# Designing a minibinder for a dihydrodipicolinate synthase family protein

The target is a dihydrodipicolinate synthase family protein from Xanthomonas.

Target sequence: MSLSGIITALATPFGPDGALDLDAWRRLLEQQLHGGVQGIVVAGSTGEAAALSDEEYDTLLRAAVAQVAGRVPVLAGTGLSGTAKTIAQTRRAAALGAQYALVVTPPYVRPTQAGLHAHFLAVADNGGVPGVLYNV

Starting binder: GEEPEFILLLFVEIKIPKEEATDEVLKKAKKEARKRLKKLKKEAKKIKKKMKGFKFTIAEIDRIDIYN

A model of the two together, with the target as the first chain:
């Protein structure tokens, strides 16, 4: 499946006890699909990525892949503070069923344009997904 | 109350085999990508209307990918 079109980056729902609210997550996913989006990003916000444990991230992504069931591409937000960490996260997301990665410009780093290009190429070459989305 | 804020990413990518990537083909691909992005902007407005419980910020990516 080629990635194109309108893709929504979803907020992660939590219950009052601070645990993932998977029922709300599944409802949110269905609302987006019925709204006509052509792709779904899990954990696309840096702030929410910082709030998710590895287990929460895996659970959220696995649930999204299962719920979407191939109707649209599922993307995973994998942008972290360094190239090696971003590659590792992208490989993990691919193993969980993500078809693409959304890699935001690294926070707290001020790379040159050449450095940004090298970062995104390294992630694309080593991340284990058919492609990565990034904005320069 | 506060509405959850989502990003509506408008993505256009046109893939061109390297052996077909002449200047003329690339120029046509850039024009096509911009045309598709315009259509996505119109469709995004329809999605925002249908999904009135959500606050969306729009981000755009258009890309030409030359592959081997």
């Amino acid at each position: 499946m080629s990635l194109s079109g309108i893709i929504t980056a979803l907020a992660t729902p939590f219950g009052p006890d601070g645990a993932l609210d998977l029922d709300a997550w599944r409802r949110l996913l269905e609302q987006q699909l019925h709204g006509g989006v052509q792709g779904i990003v899990v954990a696309g916000s840096t702030g929410e990525a910082a709030a998710l444990s590895d287990e929460e991230y895996d659970t959220l992504l696995r649930a999204a892949v299962a719920q979407v069931a191939g109707r649209v591409p599922v993307l995973a937000g994998t942008g972290l503070s360094g190239t090696a960490k971003t590659i590792a996260q992208t490989r993990r997301a691919a193993a969980l069923g993500a078809q693409y990665a959304l890699v935001v410009t690294p926070p707290y780093v001020r790379p040159t344009q050449a450095g940004l290009h090298a970062h995104f190429l390294a992630v694309a070459d080593n991340g284990g997904v058919p492609g990565v989305l990034y904005n320069v | 109350g506060e509405e959850p804020e989502f990003i509506l990413l408008l993505f256009v990518e046109i893939k061109i085999p390297k052996e077909e990537a002449t200047d003329e083909v690339l120029k046509k691909a850039k024009k096509e990508a911009r045309k598709r992005l315009k259509k996505l902007k119109k469709e995004a407005k329809k999605i925002k209307k249908k999904m009135k419980g959500f606050k969306f910020t729009i981000a755009e990516i258009d890309r030409i990918d030359i592959y081997n």

Every structure and binding outcome here is a prediction from a modelled interface, not a measurement.

## The first strand and the helix

Problem: The first mutant changes binder leucine 9 to phenylalanine, phenylalanine 11 to asparagine and glutamate 43 to lysine. Leu9 and Phe11 both touch target Ile7, Phe11 also reaches target Leu3 and Leu133, and Glu43 grazes target Ile6. Does it outperform the starting design?

Solution: No, it is predicted to underperform. Binder Phe9 gains contacts, but Asn11 loses target Leu3 and Leu133. A polar residue may suit that greasy patch poorly.

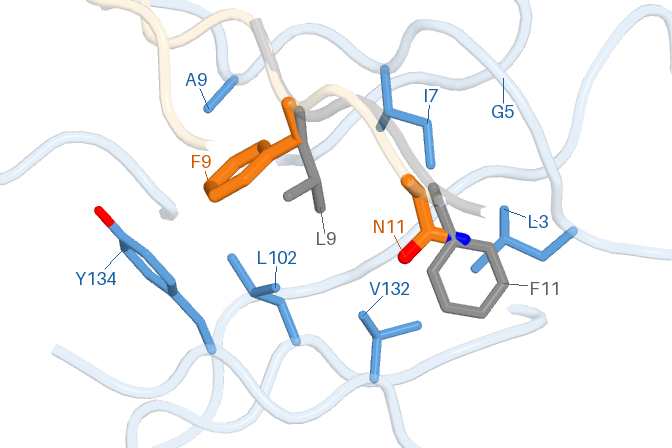
Leucine 9 to phenylalanine and phenylalanine 11 to asparagine, with old side chains gray, new ones orange, and target residues including Leu3 and Ile7 blue. Only one of the repeated predictions is pictured each time, with dashes for its possible hydrogen bonds; the text goes by what most predictions agree on, which may be fewer bonds.

Problem: This mutant changes binder alanine 44 to serine and glutamate 60 to glutamine. Ala44 grazes target Ile6, while Glu60 has no lasting contact. Does it lose or gain affinity?

Solution: It loses predicted affinity, and its placement is uncertain. Serine may suit the helix less well than alanine.

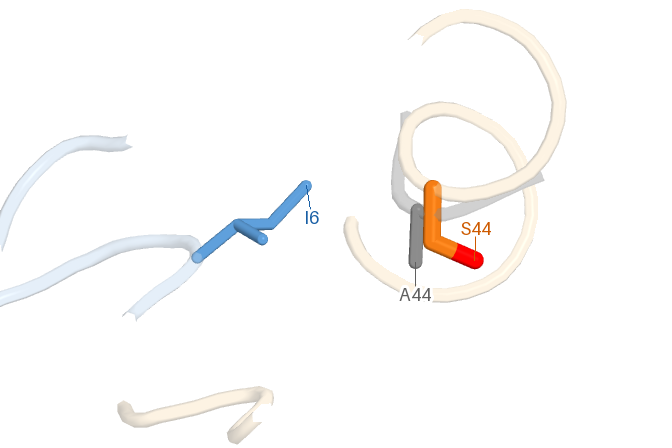
Alanine 44 to serine, beside target Ile6.

Problem: The edits are alanine 44 to methionine and isoleucine 47 to histidine. In the binder's helix, Ala44 brushes target Ile6 and Ile47 rests against it. Does the mutant hold on more tightly?

Solution: Seemingly not; its modelled grip loosens greatly, with no reliable binding position. Crowding or added polarity near target Ile6 could be responsible.

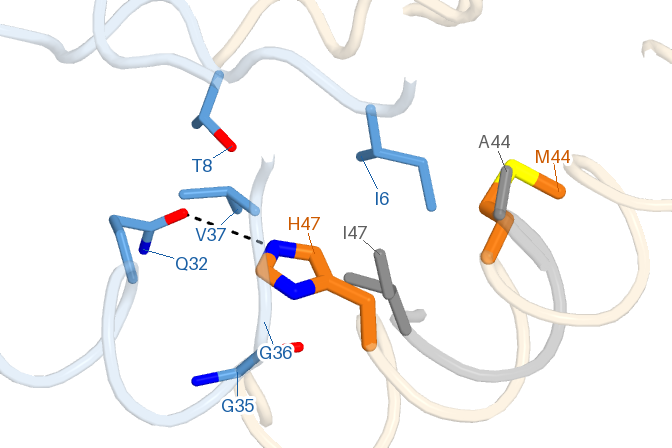
Isoleucine 47 to histidine and alanine 44 to methionine, near target Ile6 and Val37.

## The loops and both strands

Problem: Binder Met51 lies against target Gln32, while Glu60 has no steady partner. How does changing methionine 51 to valine and glutamate 60 to tyrosine affect affinity?

Solution: It probably lowers it sharply, according to the prediction. No dependable arrangement emerges, so contacts cannot explain the drop.

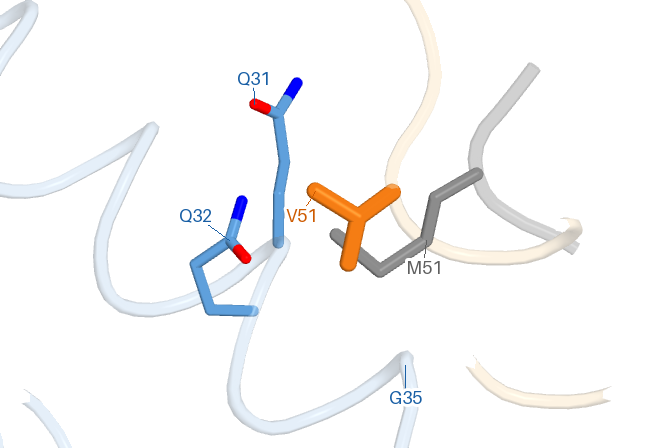
Methionine 51 to valine, overlaid on the earlier design's pose near target Gln31 and Gln32.

Problem: Consider binder phenylalanine 6 to threonine and arginine 63 to valine. Phe6 nestles among target Leu10, Ala11, Leu28 and Gln32, and Arg63 hydrogen-bonds to the backbone of target Val132. Has binding improved?

Solution: No, predicted binding has declined, and the pose is unresolved. Threonine may replace too little of the ring's packing, though either edit could matter.

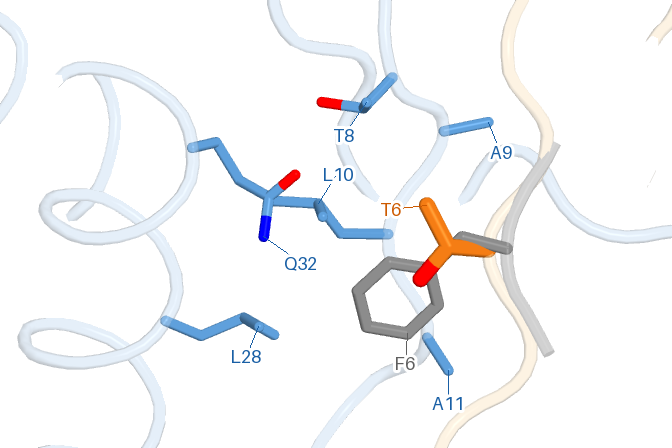
Phenylalanine 6 to threonine, near target Leu10, Ala11 and Leu28.

Problem: Binder Ile7 pairs its backbone with target Ala9, and binder Phe11 covers target Leu3, Ile7 and Leu133. True or false: isoleucine 7 to valine with phenylalanine 11 to methionine strengthens binding?

Solution: False; computed binding gets weaker, without a trustworthy pose. Flexible methionine may support the strand poorly.

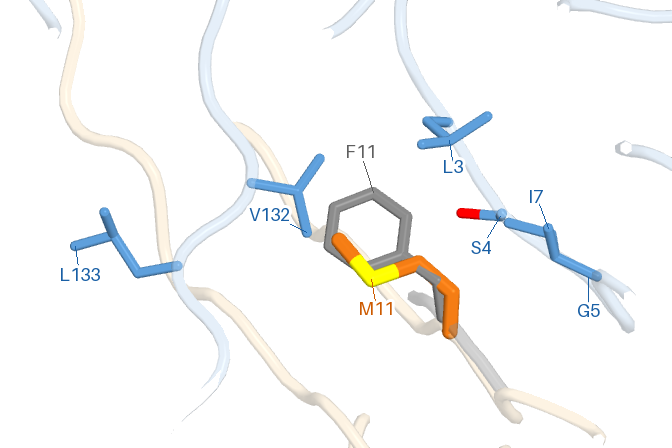
Phenylalanine 11 to methionine, near target Leu3, Ile7 and Leu133.

Problem: This mutant changes binder alanine 44 to tyrosine and isoleucine 61 to tyrosine. Ala44 skims target Ile6, and Ile61 skims target Tyr134 and Asn135. Does it outperform the running best?

Solution: No, it is predicted to underperform by far and cannot be placed reliably. The large rings may lack room.

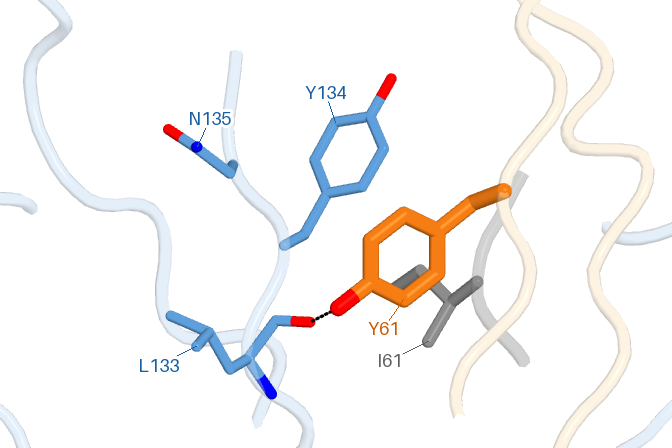
Isoleucine 61 to tyrosine, near target Tyr134 and Asn135.

Problem: Take binder isoleucine 7 to valine with phenylalanine 11 to valine. Ile7 pairs with target Ala9, while Phe11 contacts target Leu3, Ile7 and Leu133. Is affinity lost or gained?

Solution: The mutant gains predicted affinity and becomes the running best. Both valines keep their backbone bonds, Val11 still touches target Ile7, and binder Leu9 now reaches target Leu102 and Tyr134. Only position 11 separates this from the mutant with Val7 and Met11, so valine beats methionine there, probably because its branched, nonpolar side chain favors a strand.

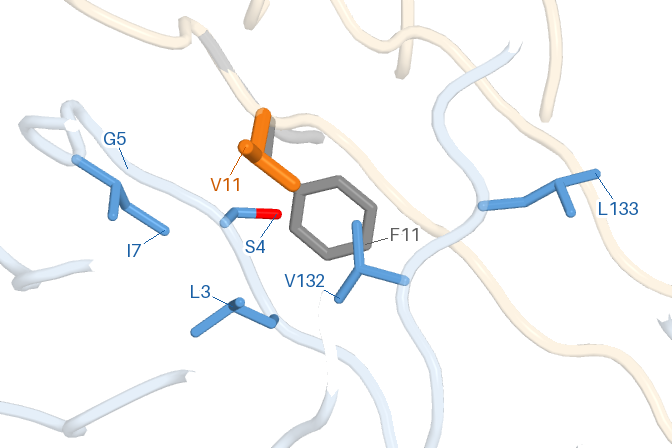
Phenylalanine 11 to valine, near target Leu3, Gly5 and Ile7.

Problem: The binder edits are leucine 10 to glutamine and phenylalanine 54 to leucine. Leu10 grazes target Gly5, and Phe54 leans on target Leu28 and Gln31. Does this mutant hold on more tightly?

Solution: Seemingly not; its predicted grip is far looser and its position uncertain. Both edits reduce nonpolar surface, which may weaken the interface or the binder's fold.

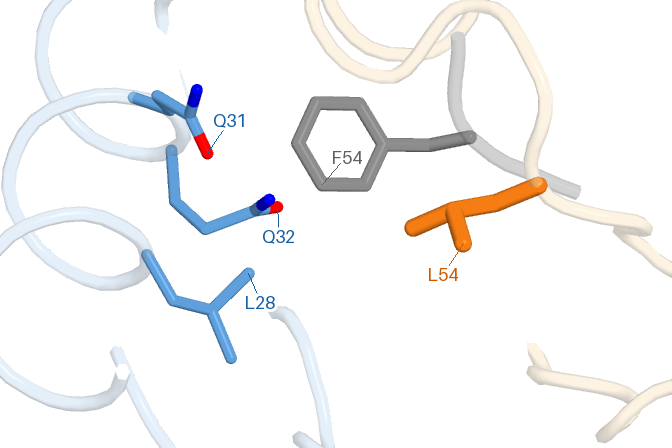
Phenylalanine 54 to leucine, overlaid on the earlier design's pose near target Leu28 and Gln31.

## The N-terminal loop, helix and strand ends

Problem: Binder Pro4 grazes target Ala11, Phe6 fills the patch around target Leu10 and Leu28, and Glu43 touches target Ile6 and hydrogen-bonds to target Gln38. How do proline 4 to phenylalanine, phenylalanine 6 to asparagine and glutamate 43 to lysine change affinity?

Solution: They probably raise it, by the model's estimate, and this becomes the running best. Binder Phe4 lies against target Ser45, Gly47, Glu48 and Ala51. Binder Asn6 hydrogen-bonds to target Ala11's backbone, and Lys43 keeps target Ile6. The loop's new foothold may outweigh the packing lost at position 6, though no edit is isolated.

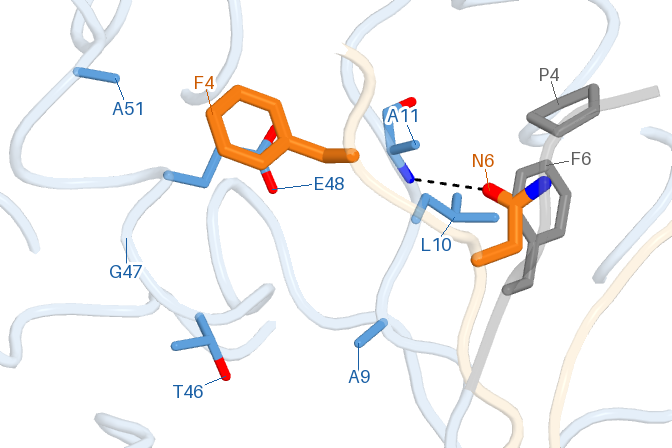
Phenylalanine 6 to asparagine and proline 4 to phenylalanine, near target Ala11, Glu48 and Ala51.

Problem: This mutant changes binder lysine 43 to leucine and isoleucine 47 to tryptophan. Both old residues contact target Ile6, and Ile47 also meets target Gly35, Gly36 and Val37. Has binding improved?

Solution: No, predicted binding is on a par, so the running best stays. Binder Trp47 adds target Thr8 and a hydrogen bond to target Gly35's backbone, but binder Leu8 and Leu9 lose packing. Gains and losses may cancel.

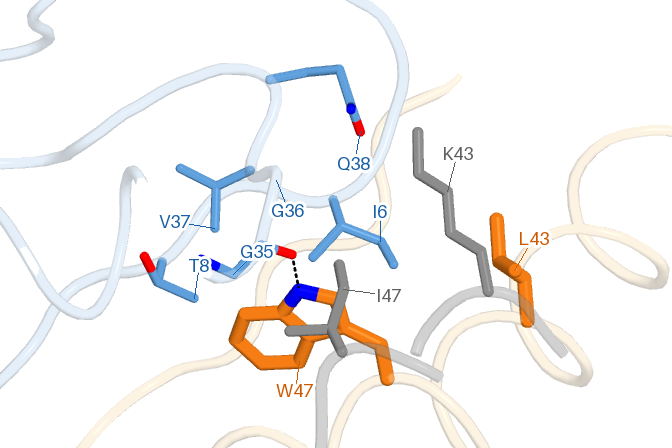
Isoleucine 47 to tryptophan and lysine 43 to leucine, near target Ile6, Thr8 and Gly35.

Problem: Binder Leu10 brushes target Gly5, while binder Glu13 touches target Ser2 and bonds through its backbone to target Ser4. True or false: leucine 10 to isoleucine with glutamate 13 to alanine strengthens binding?

Solution: True, predicted binding improves, and both edits join the running best. Binder Ile10 rests on target Ile6, and Ala13 pairs backbones with target Leu3. Binder Lys15 and Arg36 also gain hydrogen bonds. Longer strand pairing plausibly contributes.

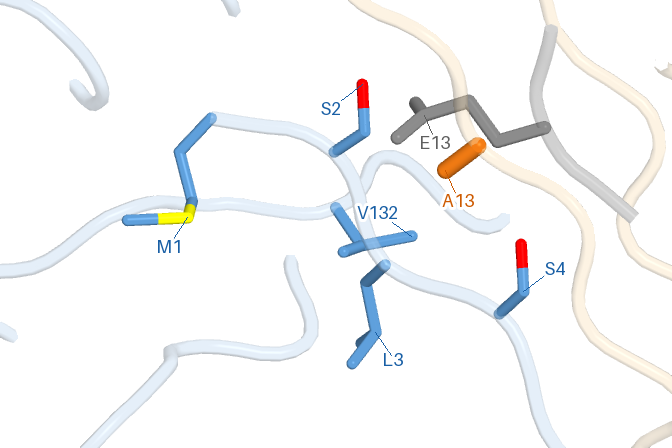
Glutamate 13 to alanine, near target Ser2, Leu3 and Ser4.

Problem: Consider binder phenylalanine 4 to tyrosine, asparagine 6 to tyrosine and lysine 50 to arginine. Phe4 sits on the patch around target Glu48, Asn6 bonds to target Ala11, and Lys50 touches target Gly35. Does this outperform the running best?

Solution: No, it is expected to underperform. Binder Tyr6 reaches target Leu10, Ala11 and Leu28, and Arg50 bonds to target Gly35, but Tyr4 has no stable contact. Losing that foothold may outweigh the gains.

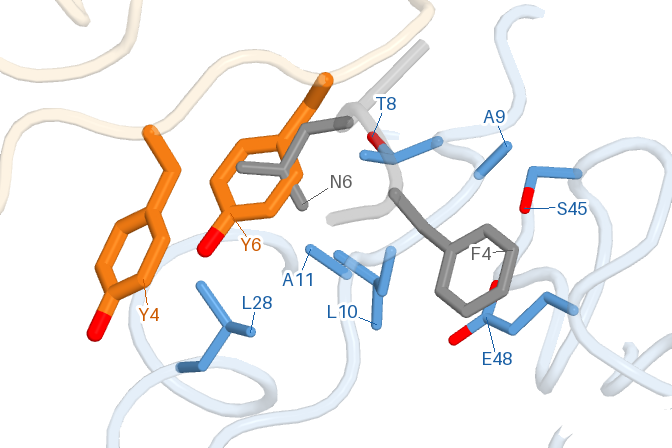
Asparagine 6 to tyrosine and phenylalanine 4 to tyrosine, with target Leu10, Leu28 and Glu48.

Problem: The binder edits are glutamate 2 to arginine, glutamate 5 to lysine and leucine 8 to phenylalanine. Glu2 grazes target Tyr108, Glu5's backbone bonds to target Ser45, and Leu8 touches target Ile6. Is affinity lost or gained?

Solution: Neither gain nor loss is predicted, and the running best stays. Binder Arg2 forms a salt bridge with target Glu56, while Lys5 and Phe8 keep the old contacts. Binder Phe4 slips off target Ser45 and Gly47, perhaps offsetting the bridge.

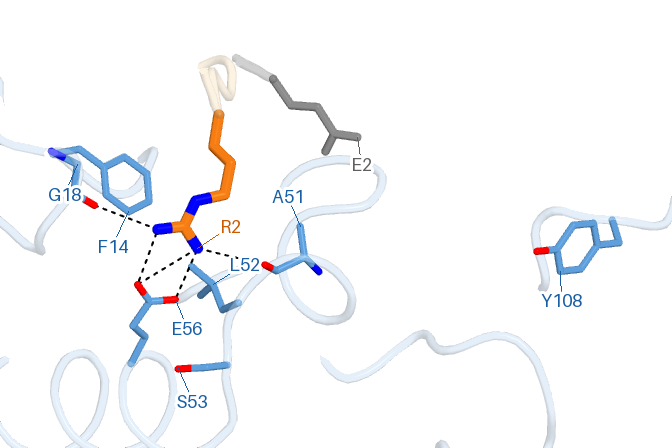
Glutamate 2 to arginine, with target Phe14, Glu56 and Tyr108.

## The middle of the first strand

Problem: This mutant changes binder leucine 9 to alanine and isoleucine 10 to phenylalanine. Leu9 pairs with target Ile7 and touches target Tyr134, while Ile10 meets target Ile6. Does it hold on more tightly?

Solution: Seemingly not; its computed grip loosens greatly. Binder Ala9 keeps the backbone bond but loses target Tyr134, and Phe10 still touches target Ile6. Pairing alone may be insufficient without well-fitting side chains.

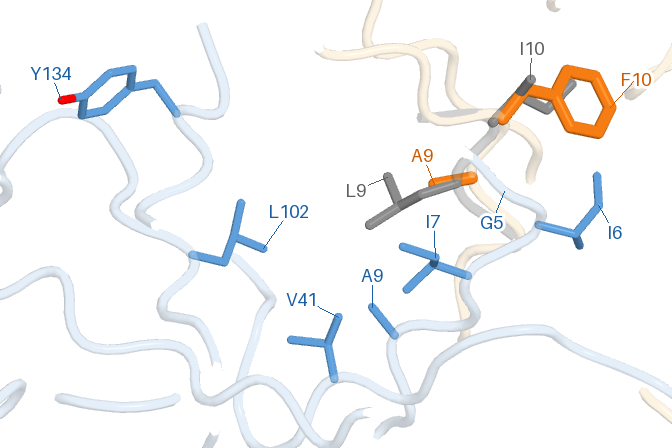
Leucine 9 to alanine and isoleucine 10 to phenylalanine, near target Ile6, Ile7 and Tyr134.

Problem: Binder Glu2 skims target Tyr108, Leu8 contacts target Ile6, and Leu9 meets target Ile7 and Tyr134. How do glutamate 2 to alanine, leucine 8 to tyrosine and leucine 9 to aspartate change affinity?

Solution: They are predicted to lower it steeply, leaving no convincing pose. Aspartate is a plausible cause, since it favors strands poorly and brings charge to a nonpolar surface.

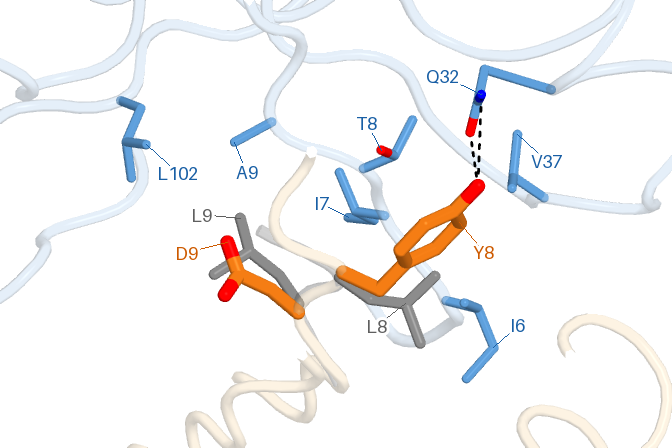
Leucine 9 to aspartate and leucine 8 to tyrosine, near target Ile6, Ile7 and Leu102.

Problem: Take binder phenylalanine 4 to arginine, leucine 8 to proline and lysine 43 to arginine. Phe4 covers the patch around target Glu48, Leu8 touches target Ile6, and Lys43 touches target Ile6 and Gln38. Has binding improved?

Solution: No, predicted binding has declined sharply, although binder Arg4 forms a salt bridge with target Glu48 and Arg43 adds hydrogen bonds. Binder Pro8 makes only glancing contact. Proline lacks a backbone NH and may distort the strand.

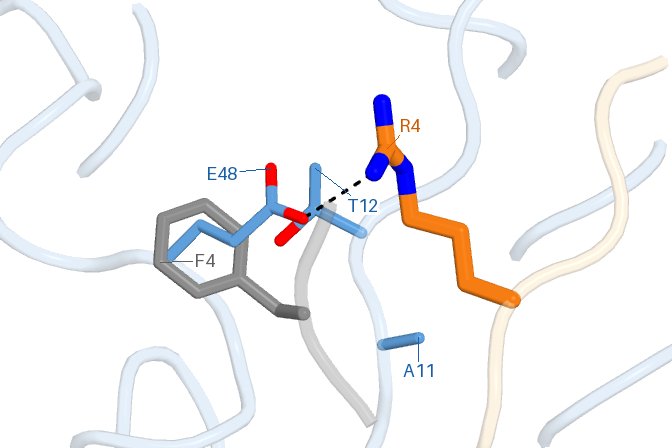
Phenylalanine 4 to arginine near target Ala11 and Glu48, with the old binder overlaid on the new pose.

## The whole interface

The overall best is the mutant that introduces Ile10 and Ala13, while carrying Phe4, Asn6, Val7, Val11 and Lys43. It is predicted to bind far better than the start, with a confidently modelled interface.

Final binder: GEEFENVLLIVVAIKIPKEEATDEVLKKAKKEARKRLKKLKKKAKKIKKKMKGFKFTIAEIDRIDIYN

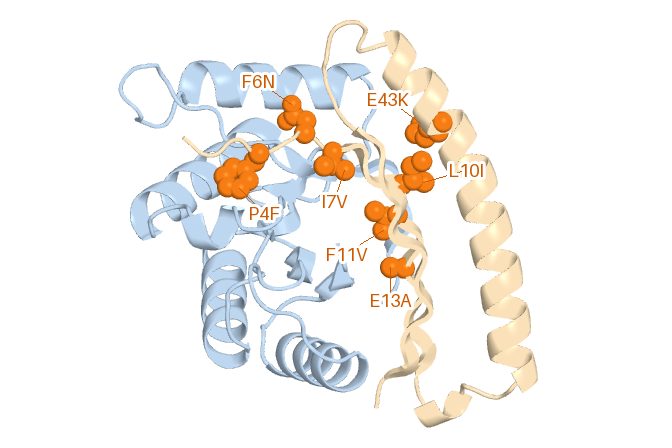
The final complex, with the target pale blue, the binder pale orange and side chains that differ from the start as orange spheres.

The predictions favor a binder strand whose positions 7, 9, 11 and 13 pair with the backbones of target Ala9, Ile7, Gly5 and Leu3. Its preferred side chains are nonpolar and modest in size: valine at 7 and 11, leucine at 8 and 9, isoleucine at 10 and alanine at 13.

Around that strand, the favored design surrounds target Ile6 with binder Leu8, Ile10, Leu40, Lys43 and Ile47. Binder Met51 and Phe54 supply nonpolar bulk against the target helix bearing Leu28 and Gln32. In the binder's N-terminal loop, the predictions favor phenylalanine at 4, near target Glu48, together with a hydrogen-bonding asparagine at 6.

Because the edits come in groups, the cautions are inferences. The predictions disfavor proline or polar residues across binder positions 8 to 11, a shrunken side chain at 9, and replacements for Ala44, especially bulky ones. Extra salt bridges bring no predicted gain in mutants that also disturb existing packing.